# Antibody Recognition of a NUDIX Hydrolase

The target is a NUDIX hydrolase from Actinomycetes.

Target sequence: MNDGVLHSVSVSAIVVRPEDGKVLVIQRADDERWVPPGGVLELVETPEQCAVREVWEETGVQVRPLRLTGVYKNMKLGVVSLGLLCEPIGGQARPSDEALSVAWLEPEEAIRAAPEARGIRIADALSNGGPFIRVHDGTHLLASTAEEDLG

Starting Fv, with heavy (H:) and light (L:) chains each numbered sequentially: VH: EVQLVQSGAEVKKPGESLKISCKGSGYTFTSSFIGWVRQMPGKGLEWMGVIYPVDSVTRYSPSFQGQVTISADKSISTAYLQWSSLKASDTAMYYCARGPSSSSTIITLAELDVWGKGTTVTVSS VL: QSVLTQPPSASGTPGQRVTISCSGSSSNIGGFLVYWYQQLPGTAPKLFIYRNNKRPSGVPDRFSGSKSGTSASLAISGLRSEDEADYYCAANDKKLGHLVFGTGTKVTVL

Predicted starting complex, target first:
Amino acid sequence: MNDGVLHSVSVSAIVVRPEDGKVLVIQRADDERWVPPGGVLELVETPEQCAVREVWEETGVQVRPLRLTGVYKNMKLGVVSLGLLCEPIGGQARPSDEALSVAWLEPEEAIRAAPEARGIRIADALSNGGPFIRVHDGTHLLASTAEEDLG
Amino acid sequence: EVQLVQSGAEVKKPGESLKISCKGSGYTFTSSFIGWVRQMPGKGLEWMGVIYPVDSVTRYSPSFQGQVTISADKSISTAYLQWSSLKASDTAMYYCARGPSSSSTIITLAELDVWGKGTTVTVSS
Amino acid sequence: QSVLTQPPSASGTPGQRVTISCSGSSSNIGGFLVYWYQQLPGTAPKLFIYRNNKRPSGVPDRFSGSKSGTSASLAISGLRSEDEADYYCAANDKKLGHLVFGTGTKVTVL
């Protein structure tokens, strides 16, 4: 048994454009689906700094993080992702080495174009509730054991 | 009328330097990327690289990395393609092309919606 | 290998339908939108089909694009002499990290 098992932490940035409510999504080089921008949280940065850095690197958009909207654990890979609602404050969308296509989509379009485990993060960020805690297998949401354990 | 106006034909010798230009007009120059495409005589289209004029970030095809320099001067809405030392194998037509506006639904390198007329470069001894 | 392969040539008589294939892989057409460019003799390429099957303003509706799996197709119905040109497909390729053009197809109107 490995006593040193560690989780990776990542950030998903839900960037909502105020003038039309569209959401920023990318098409990564290794995935045909559309997902929110984001990436691995580095040891030297805060989650907000990670969101700003990853969105700029992947899309050229400058953002201001507003609030935490969800926590998403990949039960297969041991990754905990932090969902942050962000607003654009500058820059201009453009492709990158990691994001070969960038799009502003209607929220419903973005959710449908994404895997369930990623699309839900968009819905969570736009809801009046939360922050949400969800578990998934990389693609699909998994049932919450807390609710199912209630007698 | 969106246009990309390219500089005129060039006849050069091996070892000479060259800088060709691509001036955008009729749109906000910083709102779209500029890609460069080579077409060797009688051959197909080859993507060379791209510049994002808003922040001057560049990317190159591995085949052209270190072979050319892409740059822009956004104050005069102009992108450039530059060689420090031309080879006979650089003889080709060179096109600039712009990408979709930053307001477009999808922004991707493969969507080149306006093209310059091209600059012919001939390199011979 | 990151190549979009097209037949070198295609031909038809006026009024016929001509179809140009573009064969790729999961690293390009399989995951990314497909674009088509027309290059008339002695001129710059022009965007003719974008995002698999859409036409820019000014492109006749007799031009159509489609994509299935790792292949794409450009069809020209009602072929006209003005359609005599080279046609290139294009898509991003994830192994290259940028776009790749197809090998090109010369359409001749007989």
């Amino acid at each position: 048994m490995n006593d040193g098992v560690l989780h990776s932490v990542s950030v998903s940035a839900i960037v909502v454009r105020p003038e039309d409510g569209k959401v920023l999504v990318i098409q990564r080089a290794d995935d045909e689906r559309w997902v929110p921008p984001g990436g691995v949280l580095e040891l030297v940065e805060t989650p907000e700094q990670c969101a700003v850095r990853e969105v700029w690197e992947e899309t050229g958009v400058q953002v201001r993080p507003l609030r935490l909207t969800g926590v998403y654990k990949n039960m297969k890979l041991g990754v905990v992702s932090l969902g942050l609602l962000c607003e654009p404050i500058g820059g201009q969308a453009r492709p990158s080495d990691e994001a070969l296509s960038v799009a502003w989509l209607e929220p419903e379009e973005a959710i449908r174009a994404a895997p369930e485990a990623r699309g839900i993060r968009i819905a969570d960020a736009l809801s009046n509730g939360g922050p949400f805690i969800r578990v998934h297998d990389g693609t699909h949401l998994l049932a919450s054991t807390a609710e199912e354990d209630l007698g | 009328e969106v246009q990309l106006v390219q500089s005129g034909a060039e006849v050069k010798k091996p070892g000479e330097s060259l800088k060709i230009s691509c001036k955008g007009s009729g749109y906000t120059f910083t709102s779209s990327f500029i890609g460069w495409v080579r077409q060797m005589p009688g051959k197909g289209l080859e993507w060379m690289g791209v510049i994002y004029p808003v922040d001057s970030v560049t990317r190159y095809s591995p085949s052209f990395q270190g072979q050319v320099t892409i740059s822009a001067d956004k104050s005069i809405s102009t992108a450039y393609l530059q060689w420090s030392s031309l080879k006979a194998s650089d003889t080709a037509m060179y096109y600039c092309a712009r990408g979709p506006s930053s307001s477009s639904t999808i922004i991707t390198l493969a969507e080149l919606d306006v093209w310059g007329k091209g600059t012919t470069v001939t390199v011979s001894s | 290998q990151s190549v979009l392969t097209q037949p070198p040539s295609a031909s038809g008589t006026p009024g016929q339908r001509v179809t140009i294939s573009c064969s790729g892989s999961s690293s390009n057409i399989g995951g990314f939108l497909v674009y088509w460019y027309q290059q008339l003799p002695g001129t710059a390429p022009k965007l003719f089909i974008y995002r698999n099957n859409k036409r820019p303003s000014g492109v006749p509706d007799r031009f159509s694009g489609s994509k299935s799996g790792t292949s794409a197709s450009l069809a020209i119905s009602g072929l006209r002499s003005e359609d005599e040109a080279d046609y290139y497909c294009a898509a991003n390729d994830k192994k290259l990290g940028h776009l790749v053009f197809g090998t090109g197809t010369k359409v001749t109107v007989l």

All structures and binding outcomes here come from computation, not measurement.

## Round 1: L:F32Y

L:Phe32, in CDR-L1, packs against target Gln27 and Leu100. Carrying L:F32Y, the modelled complex appears about as stable as with the parent sequence, which is retained. Tyrosine keeps both contacts and adds a hydrogen bond to the target's Arg28 backbone, without evident benefit.

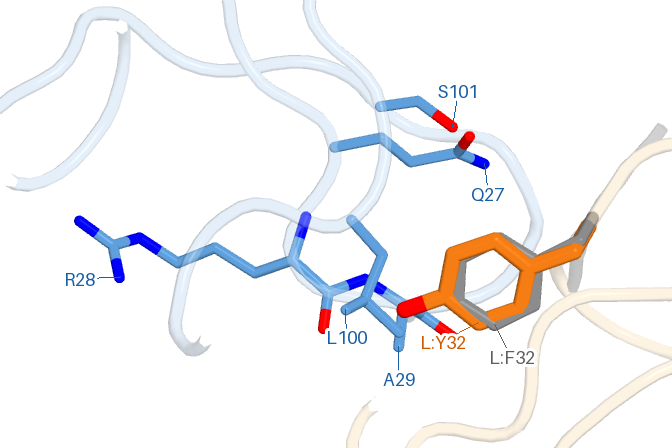
L:F32Y near Gln27, Arg28 and Leu100, with the old side chain gray, the new one orange and target residues blue. These views use one predicted model apiece and draw its polar contacts as dashes; the text follows the consensus of the predictions, so the two can differ.

## Round 2: H:T105K and L:G31L

H:Thr105 pairs backbone to backbone with target Trp104, and the L:Gly31 backbone hydrogen-bonds to target Gln27. With both replacements applied, predicted binding is roughly maintained, and the parent sequence stays. Both bonds persist, consistent with their needing no particular side chain. The lysine also reaches target Leu105 and forms a salt bridge with Glu109.

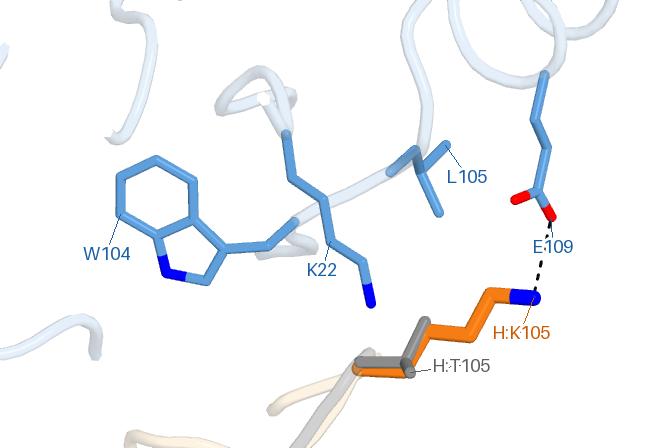
H:T105K near target Trp104, Leu105 and Glu109.

## Round 3: H:F33G and L:G31S

H:Phe33 grazes target Pro95, while L:Gly31 bonds to target Gln27. It would seem that these replacements leave computed affinity about where it was, so neither is kept. Serine preserves the backbone bond and touches target Glu32. H:Gly33 makes no lasting contact, and H:Tyr52 loses its hydrogen bond to Pro95.

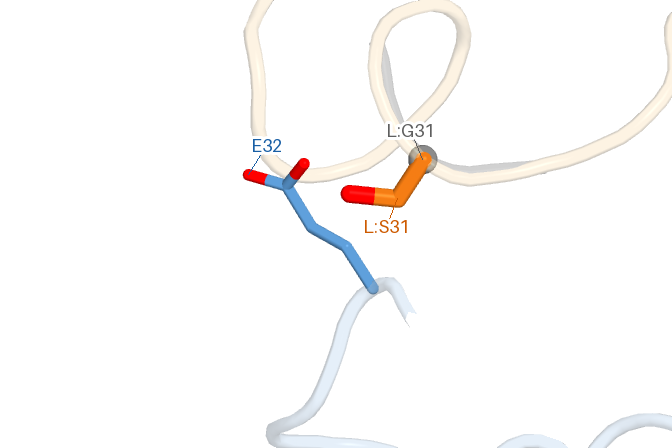
L:G31S beside target Glu32.

## Round 4: H:I107F and L:K94Y

H:Ile107, in CDR-H3, packs against target Ala93 and Pro95 and pairs with the Val102 backbone. L:Lys94, in CDR-L3, only brushes target Ala29 and Leu100. As a result of the two replacements, predicted affinity is gained, and both enter the parent sequence.

Phenylalanine keeps the backbone pairing and covers Ala93 and Val102, while tyrosine rests on Ala29 and Asp30. H:Phe33 settles onto Pro95, although H:Val54 and H:Ser102 lose their packing on target Gln92. The broad rings plausibly bury more surface, but their contributions cannot be separated.

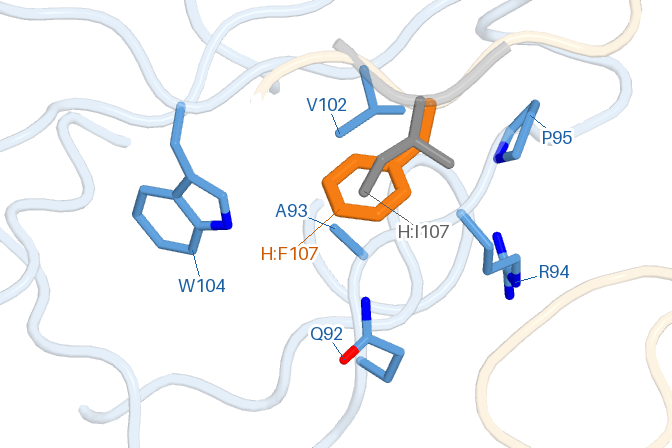
H:I107F near target Ala93, Pro95 and Val102.

## Round 5: H:S102P

H:Ser102 now scarcely reaches target Gln92. Carrying H:S102P, the modelled complex appears more stable, and the replacement is kept. Proline packs against Gln92, and its ring may also stiffen CDR-H3 in a suitable shape.

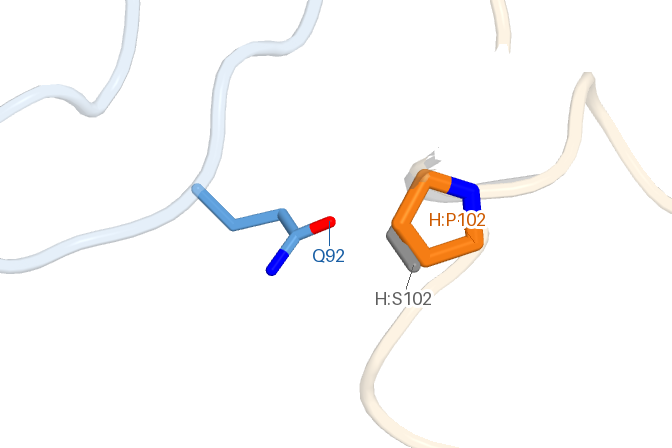
H:S102P beside target Gln92.

## Round 6: L:F32L and L:G97L

L:Phe32 spans target Gln27 and Leu100, and L:Gly97 lies at the fringe of Leu100. With these replacements applied, predicted binding is sharply reduced, and both are discarded. L:Leu32 reaches only Gln27, L:Leu97 makes only glancing contacts, and L:Asn92 loses its bond to the Leu100 backbone. Removing the ring, adding bulk at the glycine, or both may unsettle recognition of Leu100.

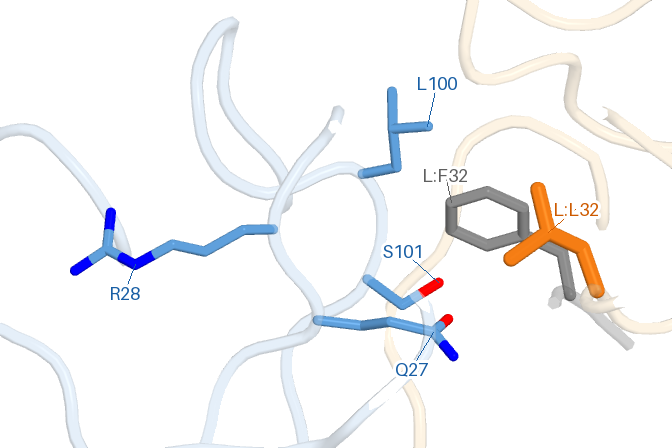
L:F32L near target Gln27 and Leu100.

## Round 7: H:V57W

H:Val57, in CDR-H2, has no persistent target contact. It would seem that H:V57W leaves computed affinity lower, so the parent sequence stands. Tryptophan lies along target Arg94, Pro95 and Ser96, but H:Tyr52 shifts toward Gln92, losing both its packing and its hydrogen bond at Pro95. The two rings may compete for this loop.

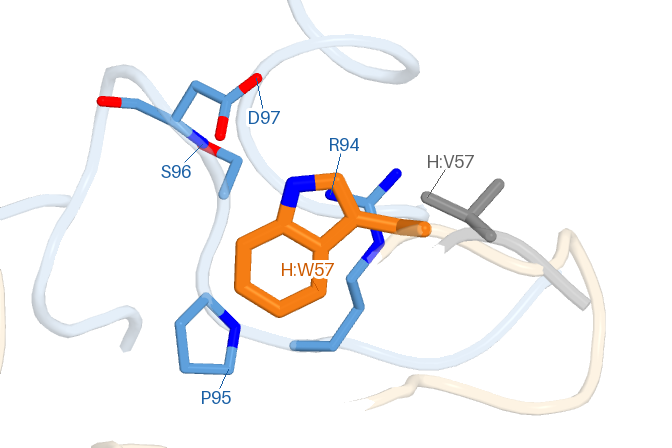
H:V57W along target Arg94, Pro95 and Ser96.

## Round 8: H:Y52F

H:Tyr52 packs against target Arg94 and Pro95 and hydrogen-bonds to the Pro95 backbone. As a result of H:Y52F, predicted affinity is neither clearly gained nor lost, and the parent sequence is unchanged. Phenylalanine keeps the packing without the bond, suggesting that the hydroxyl is dispensable.

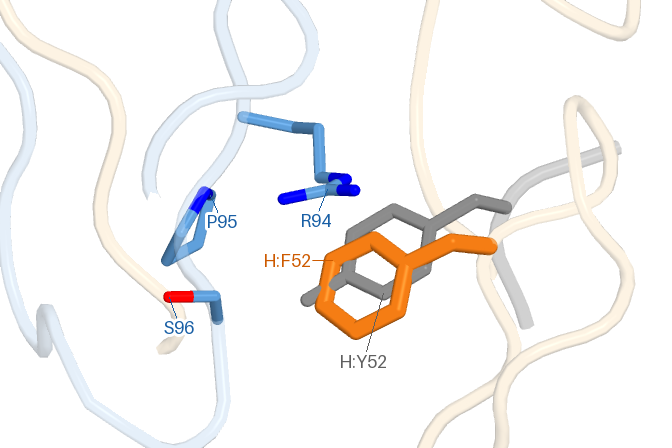
H:Y52F near target Arg94 and Pro95.

## Round 9: H:Y52F, H:V54M and L:F32Y

H:Tyr52 contacts target Arg94 and Pro95, H:Val54 has no regular partner, and L:Phe32 contacts target Gln27 and Leu100. Carrying all three replacements, the modelled complex appears more stable and supplies the next parent sequence.

Both rings keep their packing, while the long, flexible methionine reaches target Trp56, Gly60, Gly91 and Gln92. Because the other two replacements are neutral singly, methionine is the likeliest contributor, though it is never tested alone.

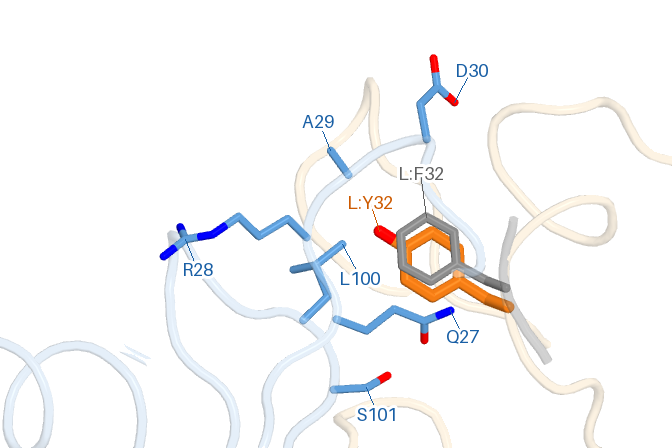
L:F32Y near target Gln27, Arg28 and Leu100.

## Round 10: H:R59N and L:Y32H

H:Arg59 forms a salt bridge with target Asp97, and L:Tyr32 packs against target Gln27 and Leu100. With both replacements applied, predicted binding is greatly reduced, and neither is kept.

Asparagine offers Asp97 only a neutral hydrogen bond, and histidine trades its packing for a bond to Gln27. H:Met54 also leaves Trp56 and Gly60, while H:Thr108 gains a bond to target Ser101. The lost charge pair, the lost cover over Leu100, or both could be responsible.

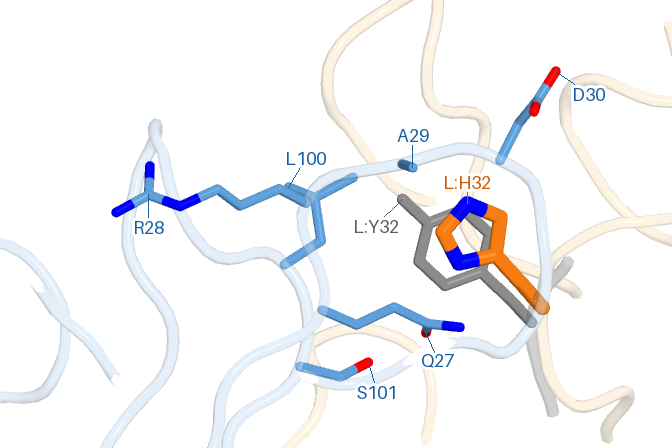
L:Y32H near target Gln27 and Leu100.

## Round 11: H:V57W

H:Val57 still lacks a stable contact, now in a parent sequence containing H:Phe52, H:Met54 and L:Tyr32. It would seem that H:V57W leaves computed affinity higher, and it is carried forward.

Tryptophan again covers target Arg94 to Ser96, and this time hydrogen-bonds to Asp97. H:Phe52 moves from Pro95 to Gln92, H:Met54 leaves Trp56 and Gly60, and H:Thr108 bonds to Ser101. Unlike the tyrosine in round 7, H:Phe52 has no hydroxyl needing a partner, which may make its displacement less costly.

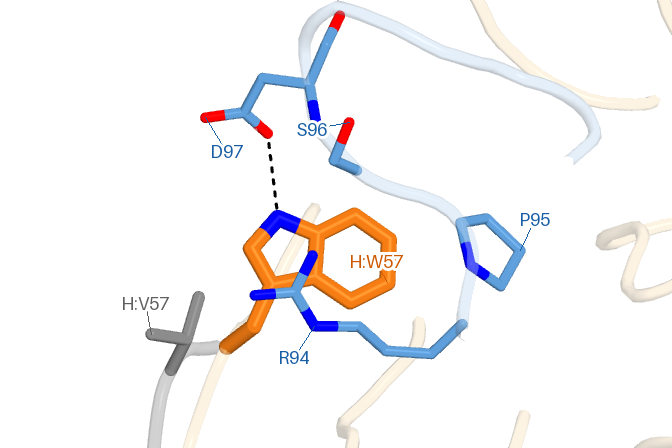
H:V57W along target Arg94, Pro95, Ser96 and Asp97.

## Round 12: H:T105D, H:F107I and L:G30V

H:Thr105 and H:Phe107 pair with the backbones of target Trp104 and Val102, the ring also touching Ala93. L:Gly30 skims target Glu32. As a result of these replacements, some predicted affinity is lost, and all are dropped.

Both pairings survive, and H:Leu109 adds another with target Leu100. However, isoleucine contacts Pro95 instead of Ala93, valine finds no partner, H:Met54 leaves Gly91, and L:Asn92 loses its Leu100 backbone bond. Removing the ring may matter, but no single cause is isolated.

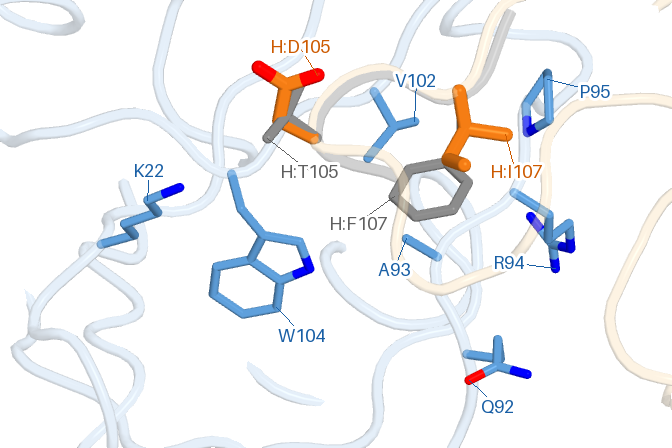
H:F107I and H:T105D near target Ala93, Pro95, Val102 and Trp104.

## Round 13: H:D55L

H:Asp55 packs against target Trp56 and forms a salt bridge with Arg94. Carrying H:D55L, the modelled complex appears far less stable, so aspartate stays. Leucine touches both residues but cannot balance the arginine's charge, which probably explains the loss.

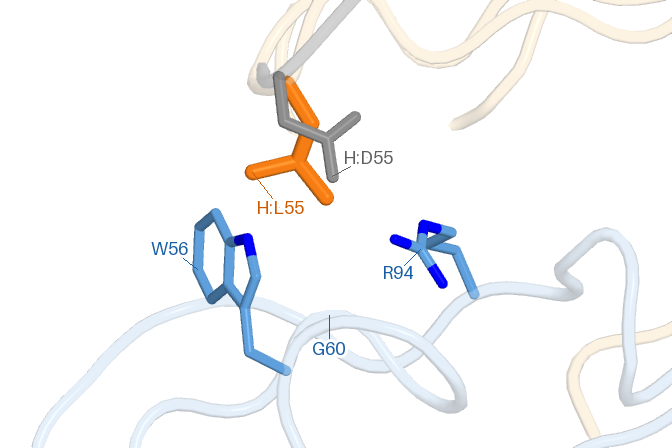
H:D55L near target Trp56 and Arg94.

## Round 14: L:N92H

L:Asn92 packs against target Leu100 and hydrogen-bonds to its backbone and to Ser101. With L:N92H applied, predicted binding is strongly reduced, and asparagine is retained. Histidine keeps only the packing, and H:Trp57 loses its bond to target Asp97. The bulkier ring presumably cannot reproduce the amide's bonding geometry.

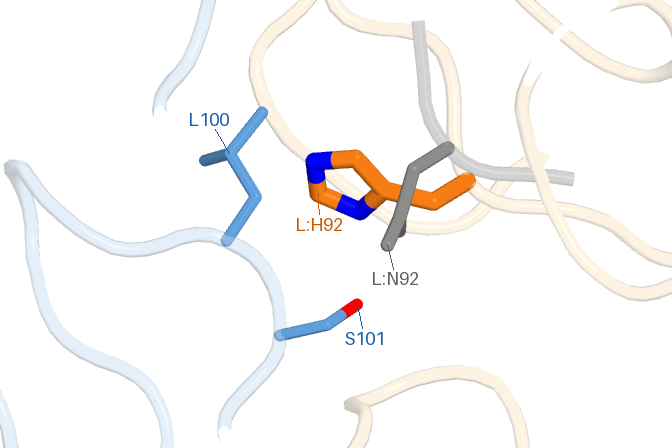
L:N92H beside target Leu100 and Ser101.

## The resulting design

The best design, from round 11, carries H:Y52F, H:V54M, H:V57W, H:S102P, H:I107F, L:F32Y and L:K94Y. Its interface is confidently modelled, and its predicted binding far exceeds that of the starting Fv.

Final sequence: VH: EVQLVQSGAEVKKPGESLKISCKGSGYTFTSSFIGWVRQMPGKGLEWMGVIFPMDSWTRYSPSFQGQVTISADKSISTAYLQWSSLKASDTAMYYCARGPSPSSTIFTLAELDVWGKGTTVTVSS VL: QSVLTQPPSASGTPGQRVTISCSGSSSNIGGYLVYWYQQLPGTAPKLFIYRNNKRPSGVPDRFSGSKSGTSASLAISGLRSEDEADYYCAANDYKLGHLVFGTGTKVTVL

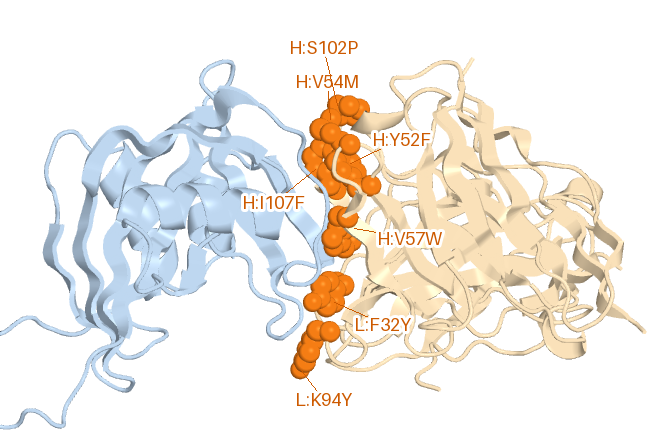
The final complex, with the target pale blue, the binder pale orange and side chains that differ from the start as orange spheres.

## What the target asks of a binder

The predictions favor a binder that grips the target from Gly91 to Trp104, supported by light-chain contacts at Gln27 to Ala29. The clearest requirements are an acidic side chain at H:55, facing Arg94, and asparagine's compact amide at L:92, facing Leu100 and Ser101. Arginine at H:59, opposite Asp97, and phenylalanine or tyrosine at L:32, over Leu100, also seem worth preserving, although their losses are seen only alongside other replacements.

Around these anchors, the models favor proline at H:102 against Gln92 and, as parts of combinations, methionine at H:54 and aromatic rings at H:107 and L:94. Tryptophan at H:57 is favored with H:Phe52, H:Met54 and L:Tyr32 in place, but not before. H:105 and L:31 bond through their backbones and appear tolerant of other side chains.

The changes to avoid are those that break a charge pair, uncover Leu100 or disturb the hydrogen bonds of L:Asn92. An extra polar contact does not by itself ensure better predicted binding.